# A minibinder against a Polynucleobacter protein-tyrosine-phosphatase

The binder covers a surface of the Polynucleobacter protein-tyrosine-phosphatase where the C-terminal helix lies beside strand residues, neighbouring loops and the N-terminus. Aromatic and aliphatic side chains share this patch with charged ones. The binder, 65 residues long, meets it with two helices and the loop between them.

Target sequence: MDKLRILTVCTANICRSPVAQLVLKEFLRSKEVVVTSAGIMAVNFLPAHKFINEIMHQEGYKDIALHQSHVIIPQMISLSDIILCMENTHLKWITEKNPSAIGKTRLLSHWSSKEDVPDPIGEPFEVFIENVKLIKQYCNEWSSKIVEIGFV

Starting binder sequence: DEEEEEELEEELEELYEKNEKLLELFVGFDPDMSEEEKEEVERGLYEYYLEMRAAIRRRFAQRRQ

Computed backbone of the complex, before any changes:
Amino acid sequence: MDKLRILTVCTANICRSPVAQLVLKEFLRSKEVVVTSAGIMAVNFLPAHKFINEIMHQEGYKDIALHQSHVIIPQMISLSDIILCMENTHLKWITEKNPSAIGKTRLLSHWSSKEDVPDPIGEPFEVFIENVKLIKQYCNEWSSKIVEIGFV
Amino acid sequence: DEEEEEELEEELEELYEKNEKLLELFVGFDPDMSEEEKEEVERGLYEYYLEMRAAIRRRFAQRRQ
């Protein structure tokens, strides 16, 4: 079967979508799944936020140190099977620019709260910890559905 | 060539199977979706499927040159 391609999306690709990327990659643990991330207003080739690097490294996601931010481009949208957004504003941005993506674009929180994952930039370290915890919860919900349907 | 035709048909079948799973994921698992939302999602996934199908066919056509 062709690979399952998942794209996680936030604003800058430094605090939220890189977390979701690595967590989903770990939860699905399959050569048949490719997880990438991007930001709708990212500057290319920046590392993840320092607090995110610290938290993710401590939690065993050492590949966070290799992260480089990327601005989203149309090819990323068209080639992805599933697009997972941190906020409704990200989802609207994608679907307004790419109407055919509406069928495959969802909030990360779709299966439970349907709430935005807030941007932690400028907040204390503890807010980043709570955001990572929230992102992991939502990623677990998605991975359970993906496994249940038989992708992995 | 016959071997390439079999490879093409296998990739097209794999794409079809993936698209059926995507449809179940995005429509089948969401019982609260309105009929209008279902139609919009199904149309979008079908357009995505057709785009990927065309891309597979173009790749194989380029091999013949």

All structures and binding outcomes here come from computational prediction, not from measurement. Each trial makes a replacement in the working design, the best binder up to that point, and is judged against it.

1. F29A is predicted to be severely damaging. The binder's Phe29, on helix 1, rests against the target's Trp111, Lys145, Glu148 and Ile149. With alanine there, the binder can no longer be placed reliably on the target. The ring probably serves as an anchor, covering nonpolar surface that a methyl group cannot reach. Phe29 stays.

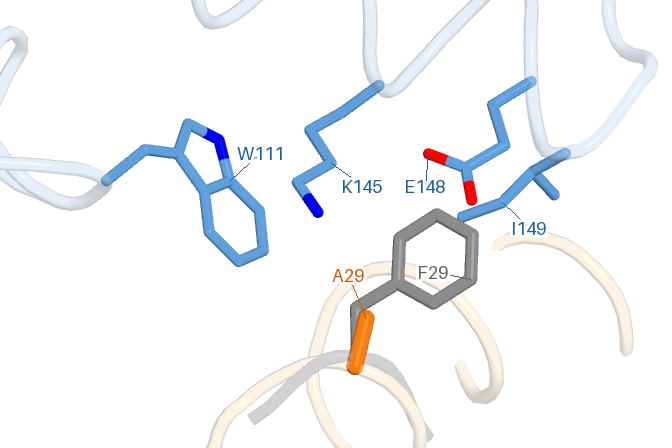
F29A is shown with the old side chain in gray, the new one in orange, and the target's Trp111, Lys145, Glu148 and Ile149 in blue. Here and below, any dashes link polar atoms that lie close in one sampled model; the discussion ignores those that don't recur across predictions.

2. Y48H is predicted to strengthen binding. On binder helix 2, Tyr48 hydrogen-bonds to the target's Asp81 and leans against both Asp81 and Lys104. Histidine keeps the bond to Asp81 and adds one to Lys104. A smaller ring that can both donate and accept hydrogen bonds seems well suited to this polar spot. His48 enters the working design.

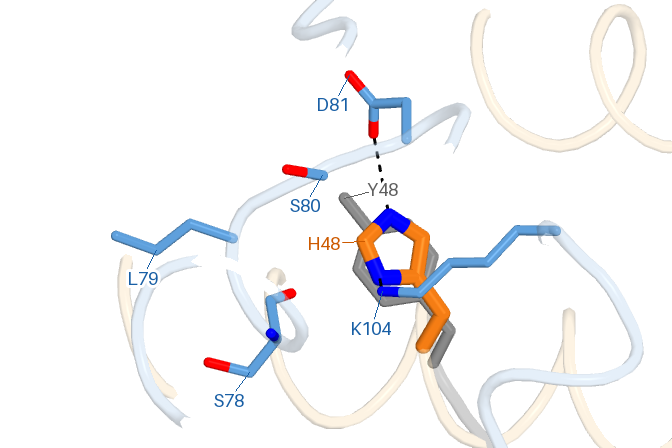
Y48H is shown with the target's Ser78, Leu79, Ser80, Asp81 and Lys104.

3. E40I is predicted to be tolerated, without gain. Glutamate and isoleucine at this helix 2 position both touch the target's Ile102. A fully hydrophobic side chain might look the better partner, but the methylenes of glutamate may already supply what this contact needs. The binder keeps Glu40.

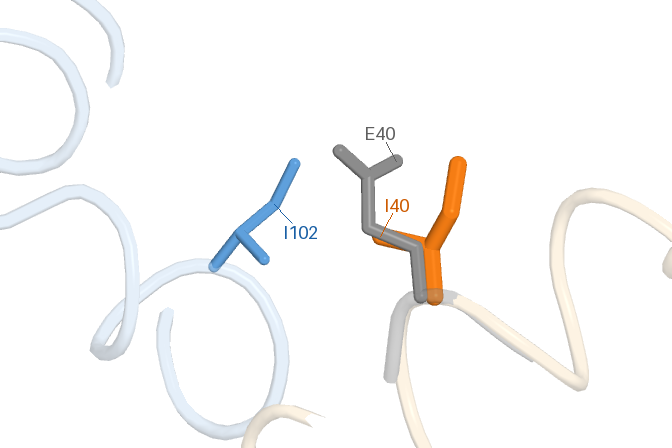
E40I is shown beside the target's Ile102.

4. With G44Y, the modelled interaction gets weaker. The binder's Gly44, in helix 2, only grazes the target's Ser100. Tyrosine reaches Pro99, Ser100 and Ile102 of the target, but the binder's Glu40 loses Ile102 and its Glu47 loses Ser100. The large ring apparently makes its contacts at the expense of its neighbours, and the replacement is dropped.

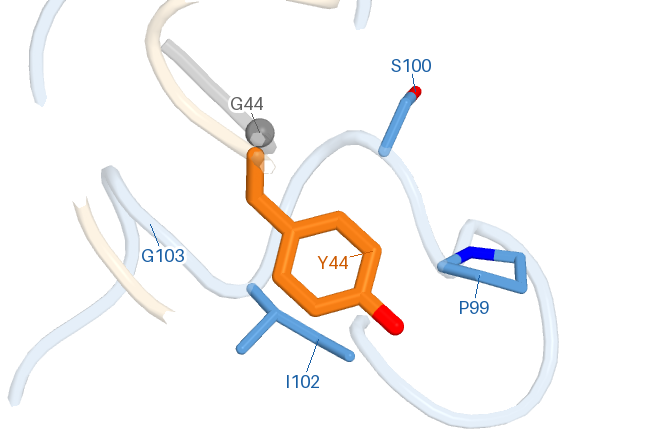
G44Y is shown with the target's Pro99, Ser100, Ile102 and Gly103.

5. E47Q leaves predicted binding about the same. The binder's Glu47 lies against the target's Ser100 from helix 2, and glutamine does likewise. The two side chains are nearly identical in shape, so the charge seems to matter little here. Glu47 remains.

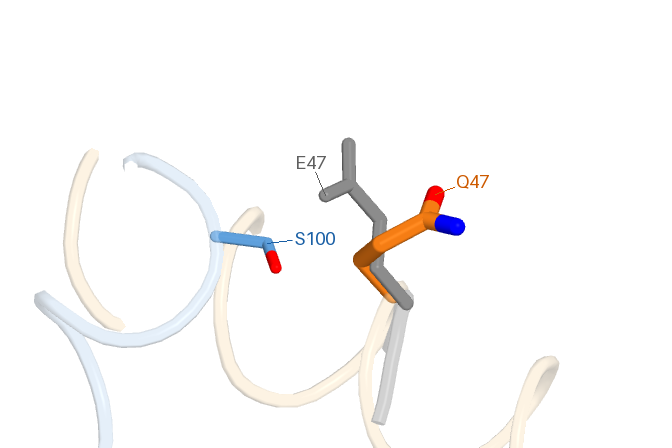
E47Q is shown next to the target's Ser100.

6. F26Y comes out far behind in the prediction. The binder's Phe26, on helix 1, sits among the target's Ile82, Lys104, Arg106 and Trp142, with its backbone hydrogen-bonded to Arg106. Tyrosine still touches Lys104 and Arg106 and bonds to the Lys104 backbone, but gives up Ile82, Trp142 and the bond to Arg106. Accommodating the hydroxyl probably draws the ring away from the hydrophobic part of the pocket. Phe26 is retained.

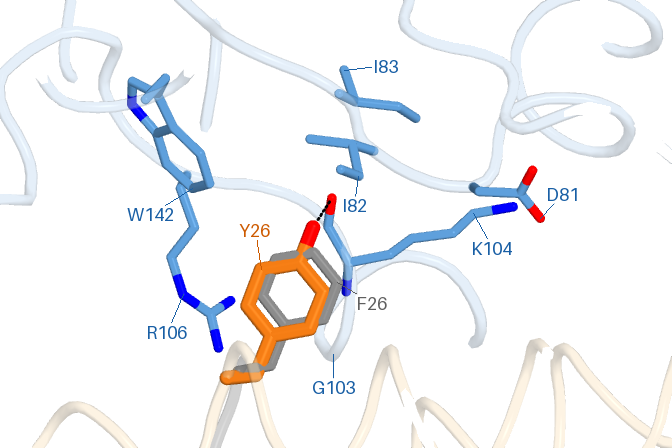
F26Y is shown among target residues including Ile82, Lys104, Arg106 and Trp142.

7. V41Q is predicted to weaken binding. Val41, on binder helix 2, lies over the target's Gly103. Glutamine holds that contact, reaches the target's Ile102 and hydrogen-bonds to its Arg106. Elsewhere, binder Glu51 gains a hydrogen bond to target Ser100, while binder Lys18 leaves target Phe151. These contacts do not readily explain the setback, though confining a long, flexible side chain may be costly. The working design is unchanged.

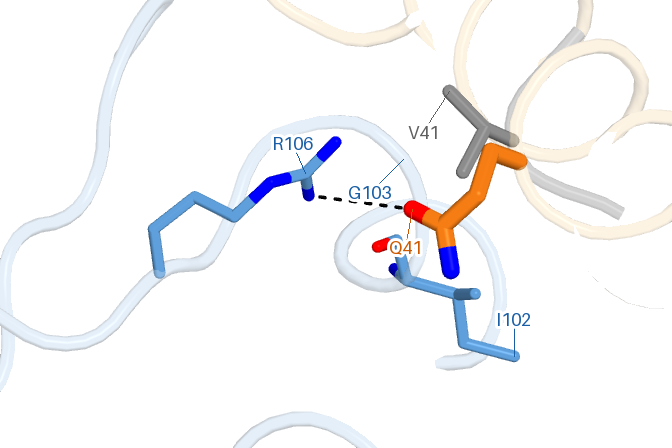
V41Q is shown with the target's Ile102, Gly103 and Arg106.

8. E51L comes out level in the prediction. The binder's Glu51, on helix 2, only brushes the target's Ser78, and leucine finds no lasting partner. The position appears too peripheral for the added hydrophobic surface to be buried, and leucine is not adopted.

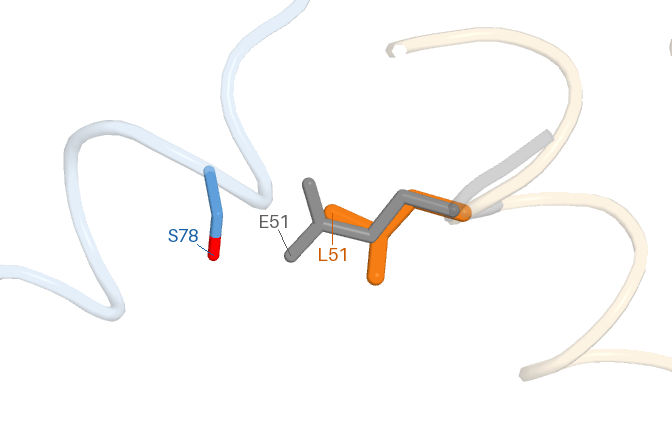
E51L is shown near the target's Ser78.

9. F26L is predicted to be tolerated, with no clear change. Leucine keeps the ring's contacts with the target's Lys104, Arg106 and Trp142, and the backbone hydrogen bond to Arg106. Both it and binder Leu25 lose touch with target Ile82, and binder Lys18 leaves target Phe151. The pocket seems to accept a smaller nonpolar group, so losing Ile82 is unlikely to be the whole explanation for tyrosine's result. Phe26 stays.

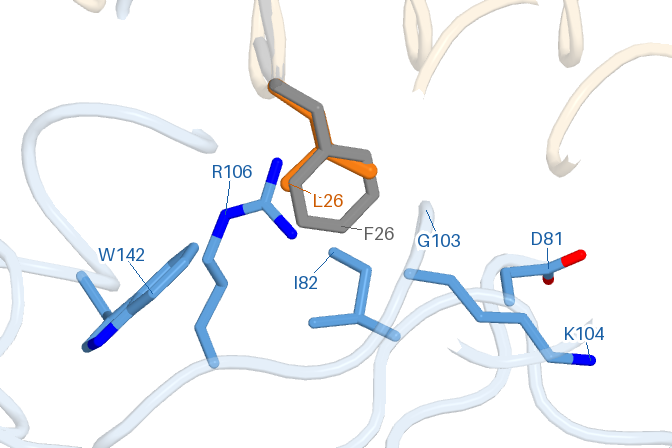
F26L is shown among target residues including Ile82, Lys104, Arg106 and Trp142.

10. K18N makes the modelled interaction weaker. From binder helix 1, Lys18 forms salt bridges with the target's Asp2 and Asp81, hydrogen-bonds to the backbone of its Lys3, and lies along Asp81 and Phe151. Asparagine retains only the Phe151 contact. This acidic site presumably calls for the reach and positive charge of lysine, which is kept.

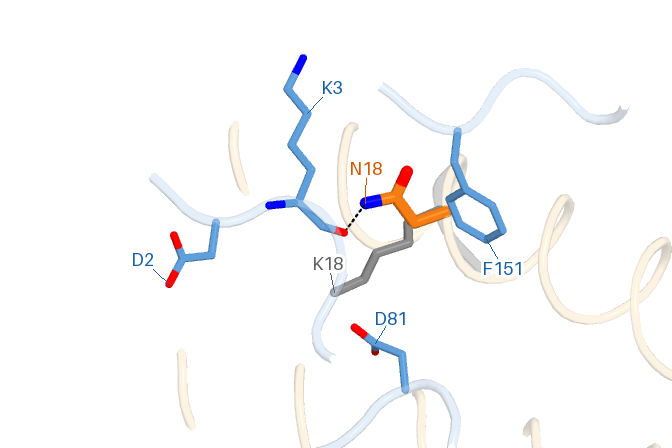
K18N is shown with the target's Asp2, Lys3, Asp81 and Phe151.

11. L22I is predicted to weaken binding greatly. Leu22, on binder helix 1, touches the target's Asp81 and Phe151. Isoleucine keeps both and adds target Leu4, while binder Leu45 gains target Lys104. One turn along helix 1, however, Leu25 loses the target's Ile82, Trp142 and Ile149. Branching next to the backbone may shift the helix enough to unseat that neighbour. Leu22 remains.

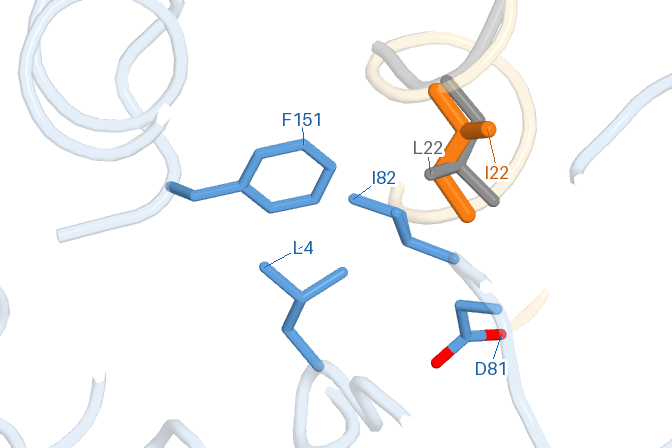
L22I is shown with the target's Leu4, Asp81, Ile82 and Phe151.

12. E51H has no appreciable effect on predicted binding. Histidine settles against the target's Ser78, which glutamate scarcely reaches. Together with the leucine result, this suggests that contact at this edge of the interface is worth little, and the binder keeps Glu51.

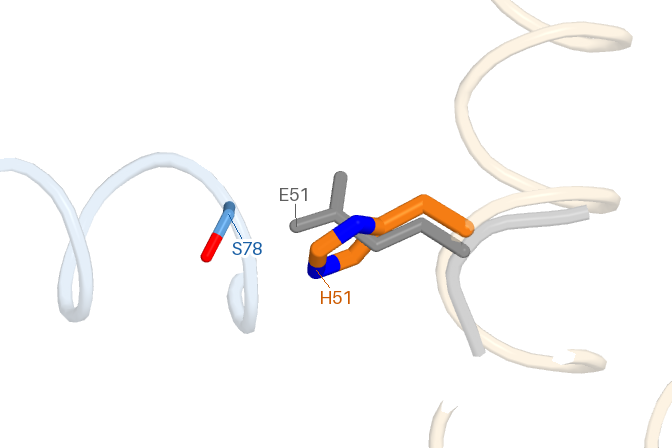
E51H is shown beside the target's Ser78.

13. E24K is predicted to be neutral. The binder's Glu24, on helix 1, rests on the target's Ile149, whereas lysine only skims it. Binder Lys18 also loses its contact with target Phe151. That the charge can be reversed suggests a largely exposed side chain with no important electrostatic partner. Glu24 stays.

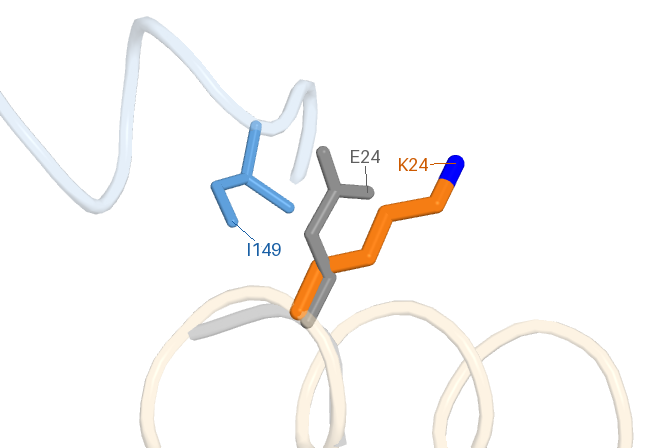
E24K is shown near the target's Ile149.

14. With M52H, the modelled interaction is essentially unchanged. Met52, on binder helix 2, touches the target's Leu79. Histidine does too, and adds a hydrogen bond to the backbone of target Ser78. That bond may only repay the cost of taking the polar groups out of water. Met52 is retained.

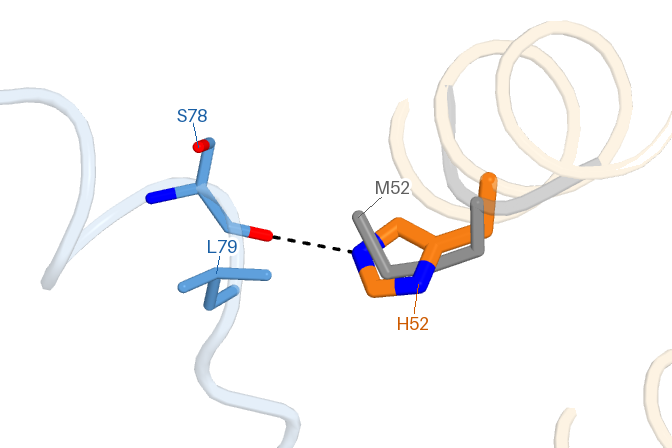
M52H is shown with the target's Ser78 and Leu79.

15. V41L is predicted to be highly damaging. Where valine sits on the target's Gly103, leucine makes no persistent contact with the target. The losses spread: the binder's Phe26, Asp30 and Glu40 part from the target's Trp142, His110 and Ile102, respectively. As with glutamine, a longer side chain may fit poorly where helix 2 approaches the target's backbone. Leucine is discarded.

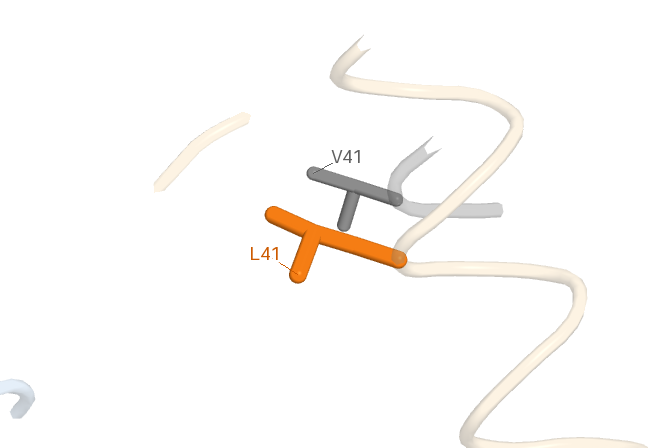
V41L is shown with the old binder laid onto the new pose, where no target residue is near enough to be drawn.

16. V41T comes out ahead in the prediction. Threonine preserves valine's contact with the target's Gly103 and adds a hydrogen bond to its Arg106. In exchange, the backbone of binder Phe26 releases Arg106, and binder Leu25 loses target Ile149. Glutamine also bonds to Arg106, so the advantage probably lies in making that bond while keeping valine's compact, branched shape. Thr41 joins His48 in the working design.

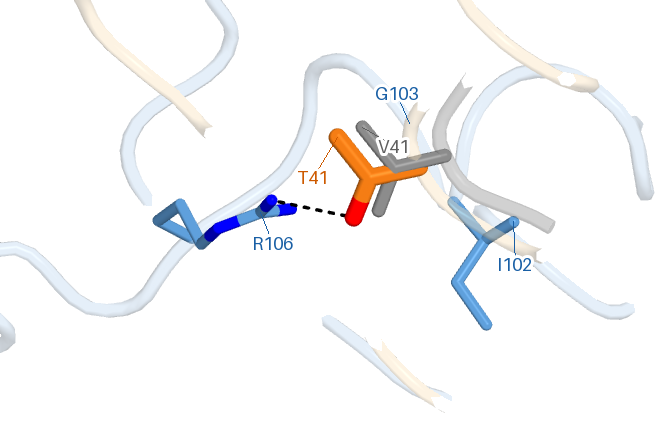
V41T is shown with the target's Ile102, Gly103 and Arg106.

17. E24P makes the modelled interaction much weaker. Proline lacks glutamate's contact with the target's Ile149. Binder Lys21 loses its hydrogen bond to the backbone of target Gly150, and the binder's Leu22 and Phe26 lose the target's Ile82 and Trp142, respectively. New contacts from binder Lys18 to target Asp2 and from binder Leu25 to Ile149 do not compensate. Since lysine is tolerated here, the likely cause is distortion of helix 1 by proline, which has no amide hydrogen to donate. Glu24 remains.

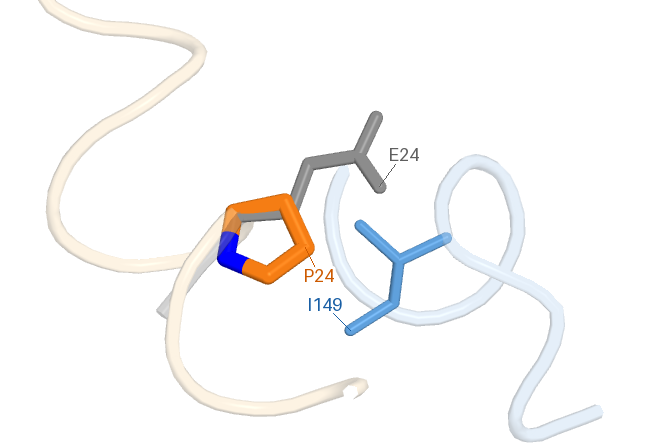
E24P is shown near the target's Ile149.

18. F26W falls far behind in the prediction. Like phenylalanine, tryptophan touches the target's Ile82, Lys104, Arg106 and Trp142, and it adds a hydrogen bond to the backbone of target Gly103. Binder Leu25 regains target Ile149, while binder Leu45 loses Gly103. The contacts alone do not explain so large a drop, but the tyrosine and leucine results also fit a pocket with little room beyond a phenyl ring. Phe26 stays.

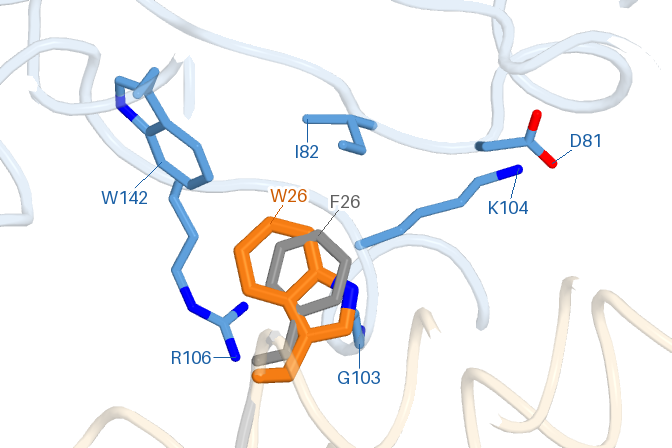
F26W is shown among target residues including Ile82, Gly103, Lys104, Arg106 and Trp142.

19. D32E is predicted to be tolerated, with no benefit. Neither aspartate nor glutamate at this position in the binder's loop engages the target consistently, so an extra methylene presumably has little to act on. Asp32 is kept.

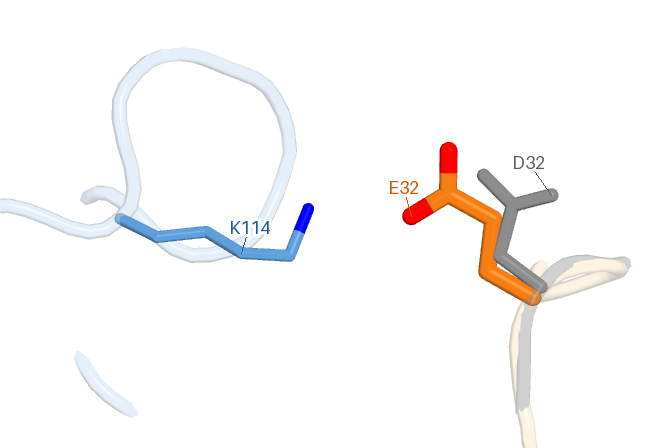
D32E is shown with the target's Lys114.

The best design overall carries Y48H and V41T. It comes out far ahead of the starting binder in the prediction, and its interface is modelled with confidence.

Final binder sequence: DEEEEEELEEELEELYEKNEKLLELFVGFDPDMSEEEKEETERGLYEHYLEMRAAIRRRFAQRRQ

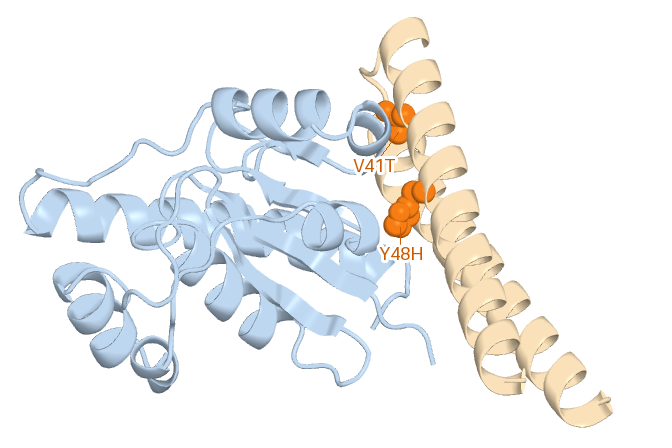
The final complex is shown with the target in pale blue, the binder in pale orange, and the side chains that differ from the start as orange spheres.

Against this target, the predictions favor a closely fitted hydrophobic face on binder helix 1. That means a large ring at position 29 against the target's Trp111 and C-terminal helix, and phenylalanine or leucine at 26 beside the target's Trp142. Leucine is preferred to isoleucine at 22, apparently because it leaves binder Leu25 seated. Next to this face, they favor a long, positive side chain at 18 to meet the target's Asp2 and Asp81.

On helix 2, the predictions favor compact hydrogen-bonding residues: threonine at 41 for the target's Gly103 and Arg106, and histidine at 48 for its Asp81 and Lys104. Binder positions 32, 40, 47, 51 and 52 are indifferent to the replacements tried, and 24 accepts a reversed charge.

The predictions argue against shortening the side chain at 18 or 29, enlarging it at 26, lengthening it at 41, and placing a bulky ring at 44 or proline at 24. An added hydrogen bond or contact is no guarantee of stronger predicted binding, and seems to help only when the side chain making it also fits the space available.